# Mutation of an antibody Fv against a salmonid Ras-associating domain-containing protein

Target, a Ras-associating domain-containing protein from Salmonidae: MLAGRSSKRQLFLLPGGIERHLKIKTCSVSLDAIEELCNEIGLHRLESMDEYAIFLVTHRGQNVRPLNKREYILDIATEAEPVDSNYSLWFRRVIWTQPLKFDNELCVTMHYNQV

Starting Fv, numbered sequentially along each chain: VH: EVQLQESGPSLVKPSQTLSLTCSVTGDSVTSQGSSWIRKFPGNKLEYMGYINSKGDTQYHPSLKSRISITRDTSKNQYYLQLNSVTTEDTATYYCASNGLYVWGAGTTVTVSS VL: DIVLTQSPATLSVTPGDSVSLSCRASQSVYLELHWYQQKSHESPRLLIKYTKARASGIPSRFSGSGSGTDFTLSINSVETEDFGMYFCQQLSSFPFTFGGGTKLEIK

Computed backbone of the complex, before any changes:
Amino acid sequence: MLAGRSSKRQLFLLPGGIERHLKIKTCSVSLDAIEELCNEIGLHRLESMDEYAIFLVTHRGQNVRPLNKREYILDIATEAEPVDSNYSLWFRRVIWTQPLKFDNELCVTMHYNQV
Amino acid sequence: EVQLQESGPSLVKPSQTLSLTCSVTGDSVTSQGSSWIRKFPGNKLEYMGYINSKGDTQYHPSLKSRISITRDTSKNQYYLQLNSVTTEDTATYYCASNGLYVWGAGTTVTVSS
Amino acid sequence: DIVLTQSPATLSVTPGDSVSLSCRASQSVYLELHWYQQKSHESPRLLIKYTKARASGIPSRFSGSGSGTDFTLSINSVETEDFGMYFCQQLSSFPFTFGGGTKLEIK
């Protein structure tokens, strides 16, 4: 948490290398950012918003972790910075398919156990 | 209000290095990234590459061996270098900010003997 | 590279007409498609972000639709200031390629 502060401008990376700084409060969760960024791209339906997530990306893209929708963004940023001062938060579609090779410009793919 | 303006030579000889400068006003080069795009004769646009606010770059695969995009935070400028140019590099070159929301005016570069 | 095919190449209209410009991708780009306008002697201007979100200051007569591989830019009641070139760009897979453009010209 940022001592003595109620908010911080936090960078998010959108598809296409587009950068967006959002004002993030100490109480802001991943879902709050998802809703604001979905509005940026014209998605206003709740079921469509389930297709997107915020990802914590560290070690130049080698480590990618989706944030749970209820995780506090500033807590994640504070925990990540000492591990990798070059961390980034990505706004990307979640694709429930076979893994694709990760890079900065493609959708992030997560493996799920099939039913 | 963010403004970008390209500058550099209008004529470059084949095999030389094309060097262009993008001067930014109204914002800092450390607060957002920039892209370089060129428009060939015949209205074809090519996305050449970008440098993000953290200084990371990505380049078009066909240009990767001869392109460099850099910045100077003290001068608030972005730079494009394109080595070993040919007449096929004749184009209007643009710098653009933050996902192409704001474009510079463009600078036309002719590669000719 | 993802190829974007714009059609028609040229569209001749009278002010007041409504038009649709097509952009078709060689593979799915989901919603990651932008539209730009470029008038003579001007730099490109972003019109539509991510398929349908109008950029700041863009009149409501411009709208975008589509998904996946088929995208449309619609101009309701063309005005004289709308004549020029229109380009689509995909932002799904690097390099972020552009379409070949559609020229909107006065009939």
């Amino acid at each position: 948490m940022l001592a003595g502060r109620s908010s911080k401008r936090q960078l998010f990376l959108l598809p296409g290398g587009i950068e967006r700084h959002l004002k993030i409060k100490t109480c802001s969760v991943s879902l709050d950012a998802i809703e604001e960024l979905c509005n940026e791209i014209g998605l206003h339906r709740l079921e469509s918003m389930d297709e997107y997530a915020i990802f914590l990306v560290t070690h130049r893209g080698q480590n990618v972790r989706p944030l749970n929708k209820r995780e506090y963004i500033l807590d994640i940023a504070t925990e990540a910075e000492p591990v990798d001062s070059n961390y980034s938060l990505w706004f990307r579609r979640v694709i429930w398919t076979q893994p694709l090779k990760f890079d900065n410009e493609l959708c992030v793919t997560m493996h799920y156990n099939q039913v | 209000e963010v403004q970008l303006q390209e500058s550099g030579p209008s004529l470059v000889k084949p095999s030389q290095t094309l060097s262009l400068t993008c001067s930014v006003t109204g914002d800092s080069v450390t607060s957002q990234g920039s892209s370089w795009i060129r428009k060939f004769p015949g209205n074809k646009l090519e996305y050449m590459g970008y440098i993000n606010s953290k200084g990371d770059t990505q380049y078009h695969p066909s240009l990767k061996s001869r392109i460099s995009i850099t910045r100077d935070t003290s001068k608030n400028q972005y730079y494009l270098q394109l080595n070993s140019v040919t007449t096929e590099d004749t184009a209007t070159y643009y710098c653009a900010s933050n996902g192409l929301y704001v474009w510079g005016a463009g600078t036309t570069v002719t590669v000719s003997s | 590279d993802i190829v974007l095919t714009q059609s028609p190449a040229t569209l001749s209209v009278t002010p007041g007409d409504s038009v649709s410009l097509s952009c078709r991708a060689s593979q799915s780009v989901y919603l990651e498609l932008h539209w730009y306008q470029q008038k003579s002697h001007e730099s490109p201007r972003l019109l539509i972000k991510y398929t349908k979100a109008r950029a700041s200051g863009i009149p409501s007569r411009f709208s975008g639709s589509g998904s996946g591989t088929d995208f449309t830019l619609s101009i309701n009641s063309v005005e004289t200031e709308d004549f020029g070139m229109y380009f689509c760009q995909q932002l799904s897979s690097f390099p972020f390629t552009f379409g070949g453009g559609t020229k909107l010209e006065i009939k």

All structures and effects on binding were computed, and none was measured at the bench.

1. VH N52R with VL Y50F was predicted to be beneficial and became the working design. VH R52 lay against target E19, which the shorter asparagine had only grazed. VL F50 gave up tyrosine's hydrogen bond to the target P15 backbone and its contact with L14, but still covered target P15, I18 and I41. This nonpolar patch seemed not to need the hydroxyl, although neither mutation was tested alone.

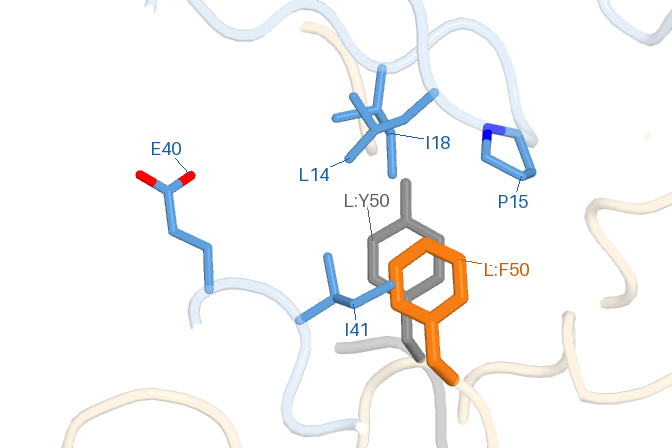
VL Y50F beside target P15, I18 and I41, with the old side chain gray, the new one orange and target residues blue. Only one of the repeated predictions is pictured each time, with dashes for its possible hydrogen bonds; only those that persist from model to model count as bonds in the text.

2. For VH G33S with VL F50W, the predicted effect was positive, and both were carried forward. VH G33 had bonded to target E19 through its backbone; serine, which adds a small hydroxyl, hydrogen-bonded to E19 and the target G17 backbone. VL W50 spread a larger ring over target P15, I18 and I41. In the shifted pose, VH R52 eased off E19, and VH N98 traded its bond to the E19 backbone for one to target G16. VH Q32 took up the E19 backbone instead.

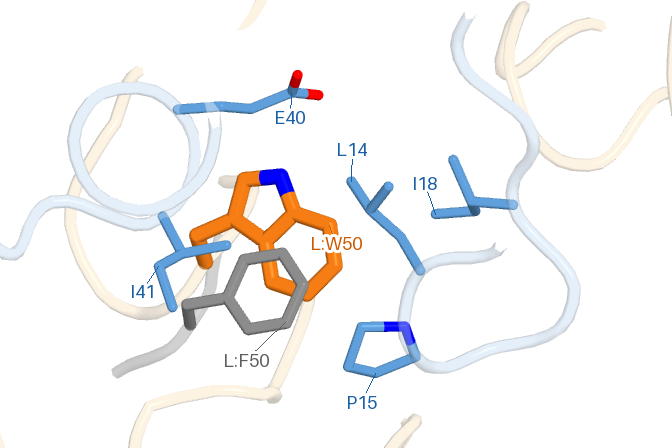
VL F50W with target P15, I18 and I41.

3. VH S33N with VL S93A was predicted to be deleterious and was dropped. Asparagine kept the bond to target G17 but reached target E19 through its backbone, while VH Q32 and N98 lost their bonds to target E19 and G16. The larger side chain may have disturbed this polar network. VL A93 only brushed target Q114.

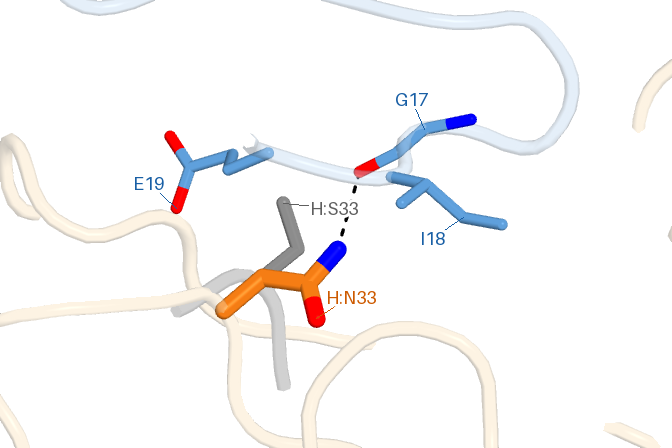
VH S33N with target G17, I18 and E19.

4. The candidate VH S53Y/Q58W had a negative predicted effect. VH Y53 gained packing against target L11 and E19, but lost serine's side-chain hydrogen bond to E19. VH W58 touched target V115 as glutamine had. The added surface apparently did not make up for a short hydroxyl placed beside the carboxylate.

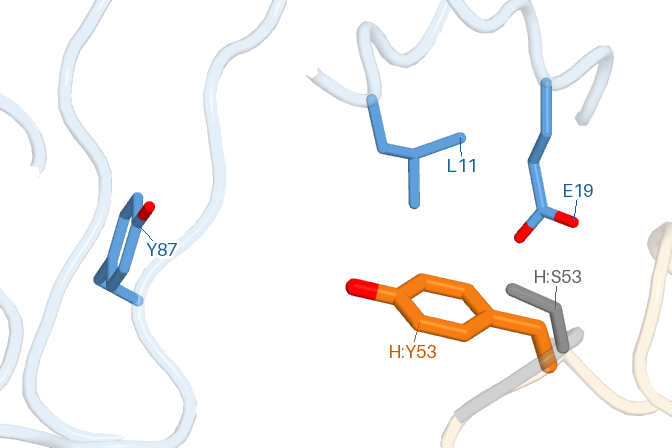
VH S53Y near target L11, E19 and Y87.

5. VH G99A with VL Y30W/L91V was predicted to be strongly deleterious. The backbone bond from VH G99 to target R20 disappeared, as did those from VH N98 to target G16 and G17, so glycine may permit a loop shape that alanine disfavors. VL V91 held target G16 but no longer reached P15. VL W30 rested on target R93, like the tyrosine before it.

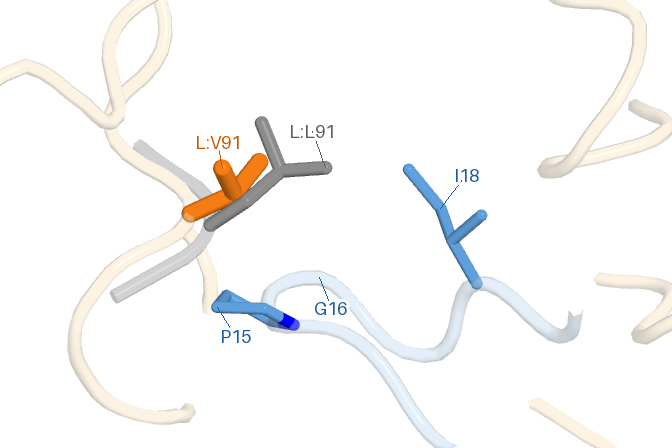
VL L91V beside target P15, G16 and I18.

6. Combining VH Y50E with VL L31W gave a strongly negative predicted effect. Glutamate all but lost the tyrosine's contact with target G17, and the VH S33 side chain let go of target E19. VL W31 kept target L43 and added R93. Losing a flat ring over glycine, or adding an acid near an acidic part of the target, could have contributed.

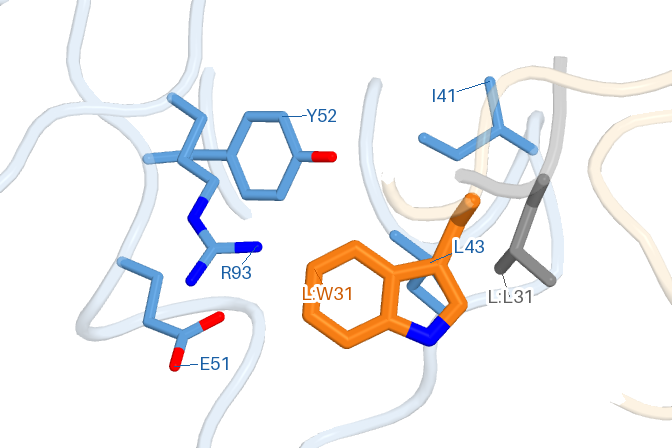
VL L31W among target L43, Y52 and R93.

7. VH Y101R with VL F96H was predicted to be deleterious. VH Y101 had leaned on target I18, whereas arginine found no stable partner. VL H96 touched target G16 but, unlike phenylalanine, not G17. Both mutations put more polar groups where rings had covered the target, plausibly loosening the fit.

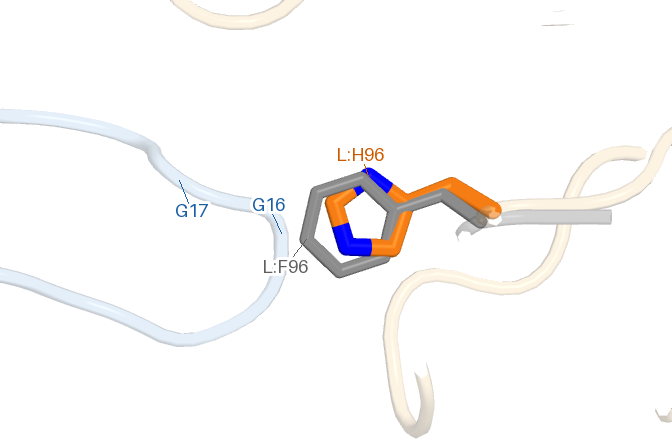
VL F96H next to target G16 and G17.

8. The predicted effect of VH R52N with VL W50Y, both returns to the starting residues, was strongly negative. VL Y50 regained its bond to the target P15 backbone, and VL K49 formed a salt bridge with target E40. However, the pose moved, breaking the side-chain bonds from VH S33 to target E19 and from VH N98 to target G16. VH position 52 made only glancing contacts either way. Serine at VH 33 was evidently not sufficient on its own.

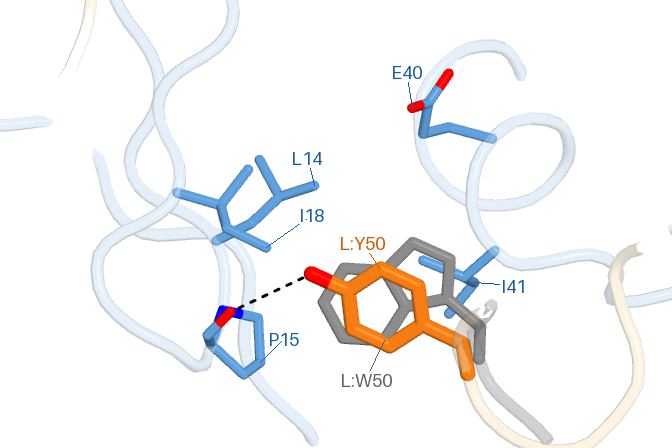
VL W50Y with target P15, I18 and I41, the old binder superimposed on the new pose.

9. VH Q32E with VL F96Y was predicted to be neutral, leaving the working design unchanged. VH E32 preserved the hydrogen bond to the target E19 backbone despite bringing like charges close. VL Y96 covered target G16 and G17 as phenylalanine had. Similar shapes and retained contacts probably explained the tolerance.

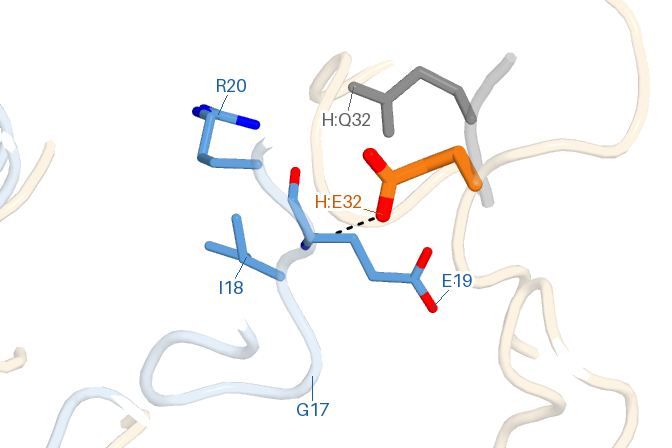
VH Q32E near target I18, E19 and R20.

10. For VH Q32Y with VL W50R, the predicted effect was negative. VL R50 made a salt bridge with target E47 and a hydrogen bond to target Y52, but left P15 and I18 of the nonpolar patch. VH Y32 lost glutamine's bond to the target E19 backbone. The new polar contacts appeared to be a poor exchange for those surrendered.

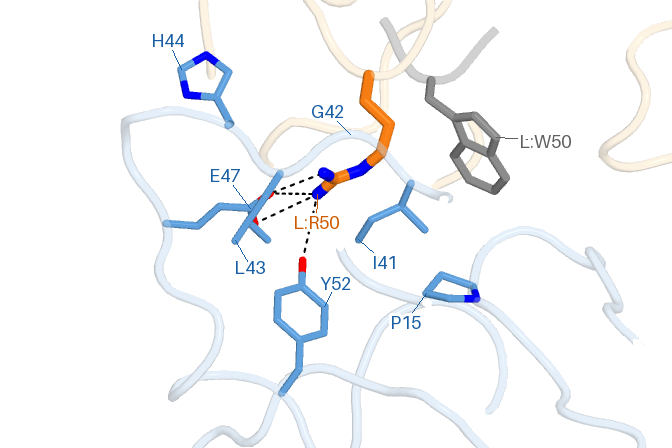
VL W50R among target P15, I41, E47 and Y52.

11. VL Y30W/F96L was predicted to be deleterious. VL W30 extended its packing from target R93 to I95, while VL L96 retained target G16 and lost G17. The pose shifted, and the side-chain bonds from VH Q32 and S33 to target E19 were lost. Changes confined to VL could thus unsettle contacts made by VH.

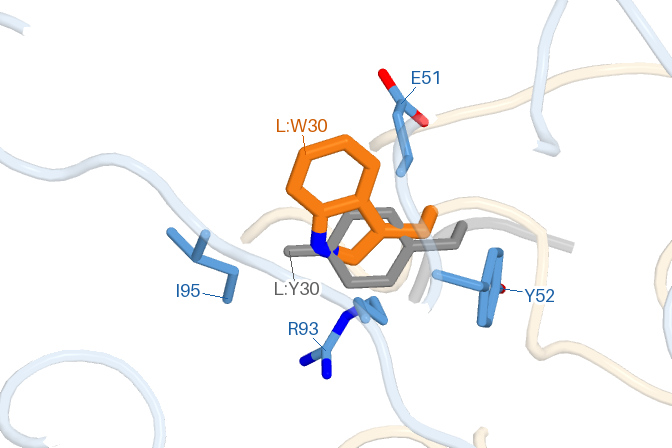
VL Y30W beside target E51, Y52, R93 and I95.

12. VH Q32E with VL L91S/F96W had a large negative predicted effect. VL S91 lost leucine's packing on target P15 and G16, along with the backbone-to-backbone bond to G16. VL W96 still spanned target G16 and G17, but VH E32 drifted from target E19. Since Q32E had been tolerated in candidate 9, the VL mutations were the likelier cause.

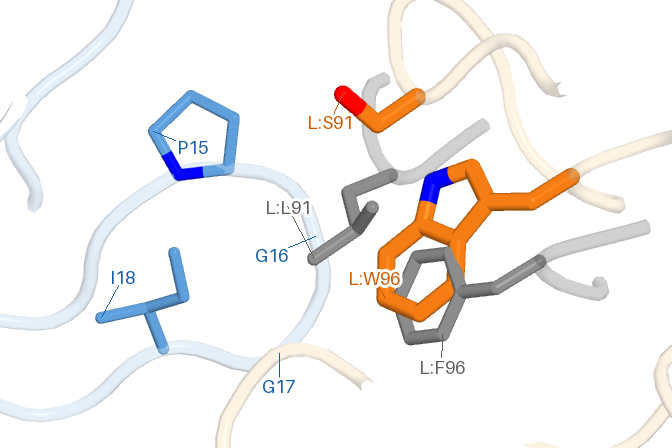
VL L91S/F96W with target P15, G16, G17 and I18.

13. The candidate carrying VH Y50K/Y101D and VL Y30H was predicted to be deleterious. VH K50 replaced ring packing with hydrogen bonds to the target G16 and G17 backbone, and VL H30 added one to target R93. Against this, VH D101 lost target I18, and VH S33 lost its side-chain bonds to G17 and E19. The new bonds seemed not to compensate.

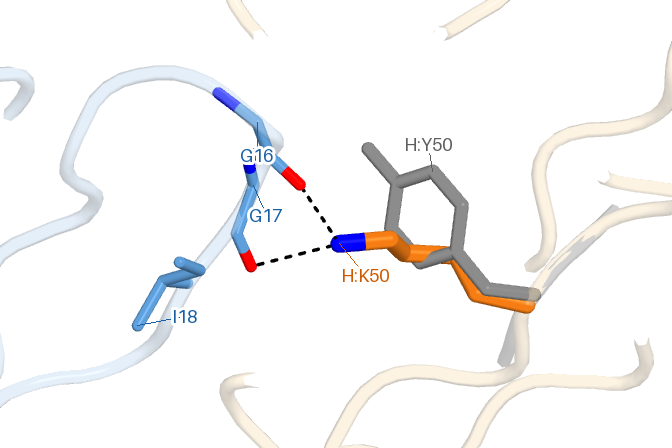
VH Y50K near target G16, G17 and I18.

14. A negative effect was predicted for VH Y101G with VL S92A/F96L. Glycine removed the ring that had met target I18, and VL L96 again fell short of target G17. VL position 92 had no lasting contact before or after, which pointed to the lost aromatic packing as the more probable cause.

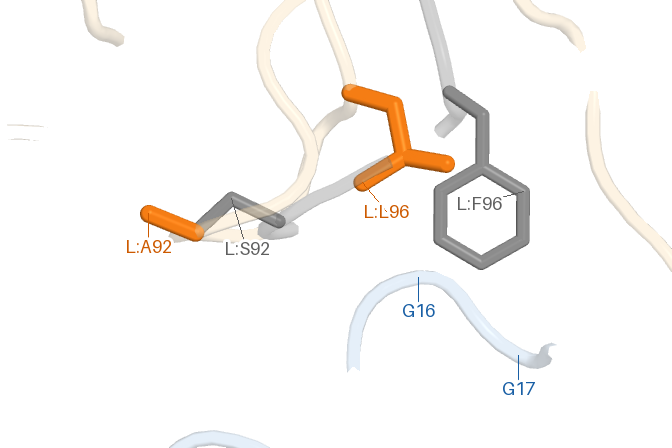
VL S92A/F96L with target G16 and G17.

15. VH Q58L with VL W50F/L91N was predicted to be strongly deleterious. VL F50 kept only target I41, and VL N91 lost target P15 and the backbone bond to G16. VH L58 left target V115. Phenylalanine had covered target P15 and I18 in candidate 1, so its retreat here may have reflected the polar replacement at VL 91 and the altered pose.

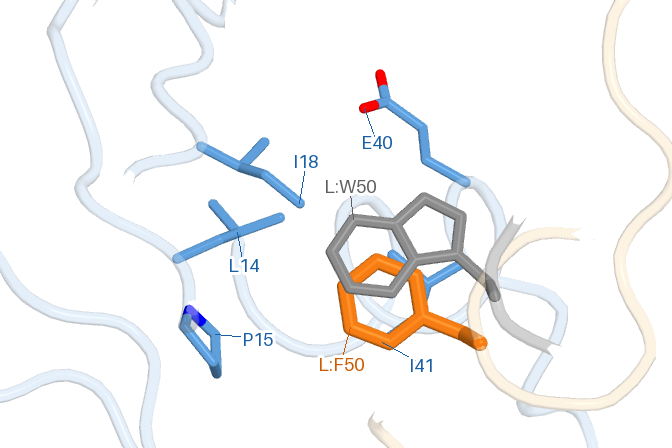
VL W50F beside target P15, I18 and I41.

16. With VH S33I/G99A and VL L31F, the predicted effect was strongly negative. The complex could not be modelled reliably, so no new contacts could be read. In the working design, VH S33 bonded to target G17 and E19, VH G99 bonded to target R20, and VL L31 touched target L43. Crowding at the small VH positions would fit candidates 3 and 5, but remained conjecture.

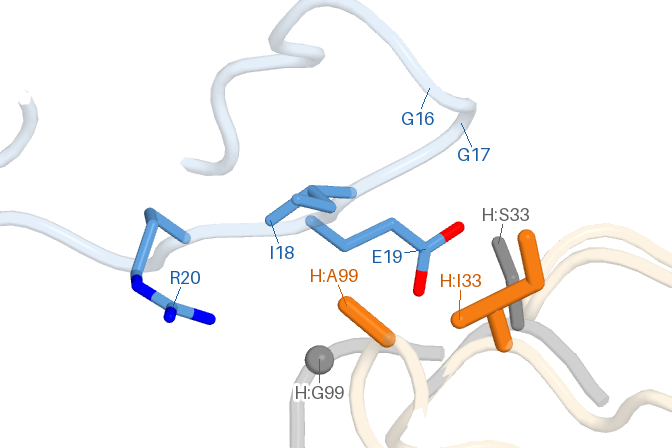
VH S33I/G99A with target G17, E19 and R20.

17. VH Q58I with VL L31I/F94E was predicted to be beneficial and became the working design. VL I31 reached target I41 as well as L43, and in the adjusted pose VL Y30 gained packing against target E51 and Y52. VH I58 gave up target V115, while VL position 94 had no persistent contact before or after. A closer fit of isoleucine to the nonpolar patch was plausible, though no mutation was isolated.

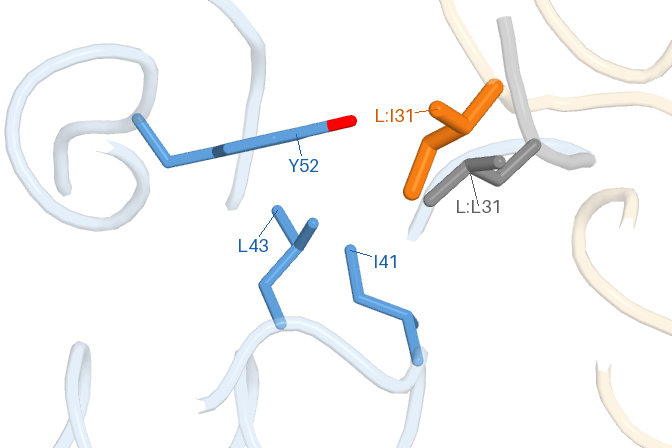
VL L31I near target I41, L43 and Y52.

18. VH Y50H with VL Y30S had a negative predicted effect and was not kept. VH H50 still lay on target G17. VL S30 retained target R93 and hydrogen-bonded to target Y52, but lost the ring's packing on E51 and Y52. The side-chain bonds from VH Q32 and S33 to target E19 also broke, and these losses probably outweighed new contacts from VL L91 and S92.

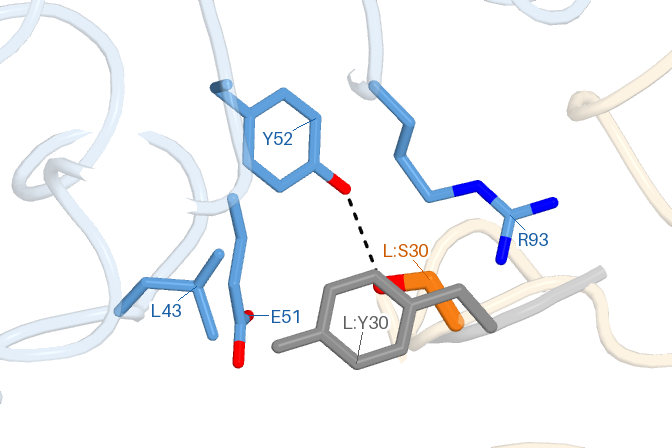
VL Y30S among target E51, Y52 and R93.

The best design was candidate 17, which differed from the start by VH G33S/N52R/Q58I and VL L31I/Y50W/F94E. Together these mutations were predicted to be strongly beneficial, and the interface was modelled with confidence.

Final sequence: VH: EVQLQESGPSLVKPSQTLSLTCSVTGDSVTSQSSSWIRKFPGNKLEYMGYIRSKGDTIYHPSLKSRISITRDTSKNQYYLQLNSVTTEDTATYYCASNGLYVWGAGTTVTVSS VL: DIVLTQSPATLSVTPGDSVSLSCRASQSVYIELHWYQQKSHESPRLLIKWTKARASGIPSRFSGSGSGTDFTLSINSVETEDFGMYFCQQLSSEPFTFGGGTKLEIK

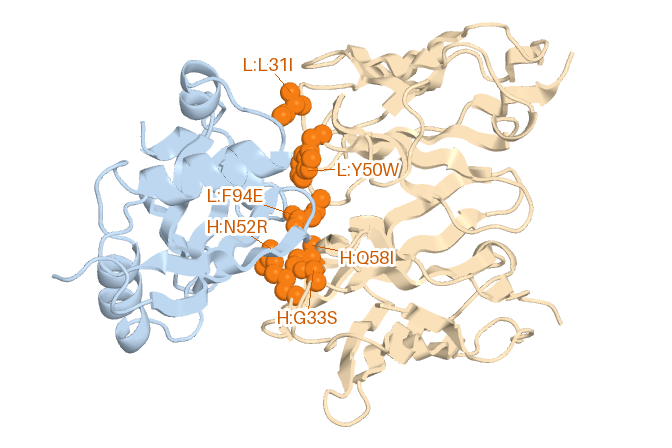
The final complex, with the target pale blue, the binder pale orange and side chains that differ from the start as orange spheres.

The predictions favored a binder that grips target P15 through R20, largely along its backbone. On VH, this called for small hydroxyl side chains at S33 and S53 to meet target E19, amides at Q32 and N98 to bond to the target backbone, and glycine at 99 beside target R20. Glutamate at VH 32 was tolerated in one pairing. VH R52 belonged to the favored combination, although its light contacts did not explain a benefit.

Around this polar center, the predictions favored nonpolar cover: tryptophan at VL 50 over target P15, I18 and I41, isoleucine at VL 31 against target I41 and L43, and leucine at VL 91 on target G16. Six-membered aromatic rings suited VH 50 and VL 96 over the target glycines, VH 101 on target I18, and VL 30 against target E51, Y52 and R93.

They disfavored extra bulk at VH 33, 53 and 99, smaller or more polar residues at VL 91, and charged or small replacements for the contacting rings, even where a new hydrogen bond or salt bridge appeared. Because every candidate combined mutations, these preferences for single positions remained inferences.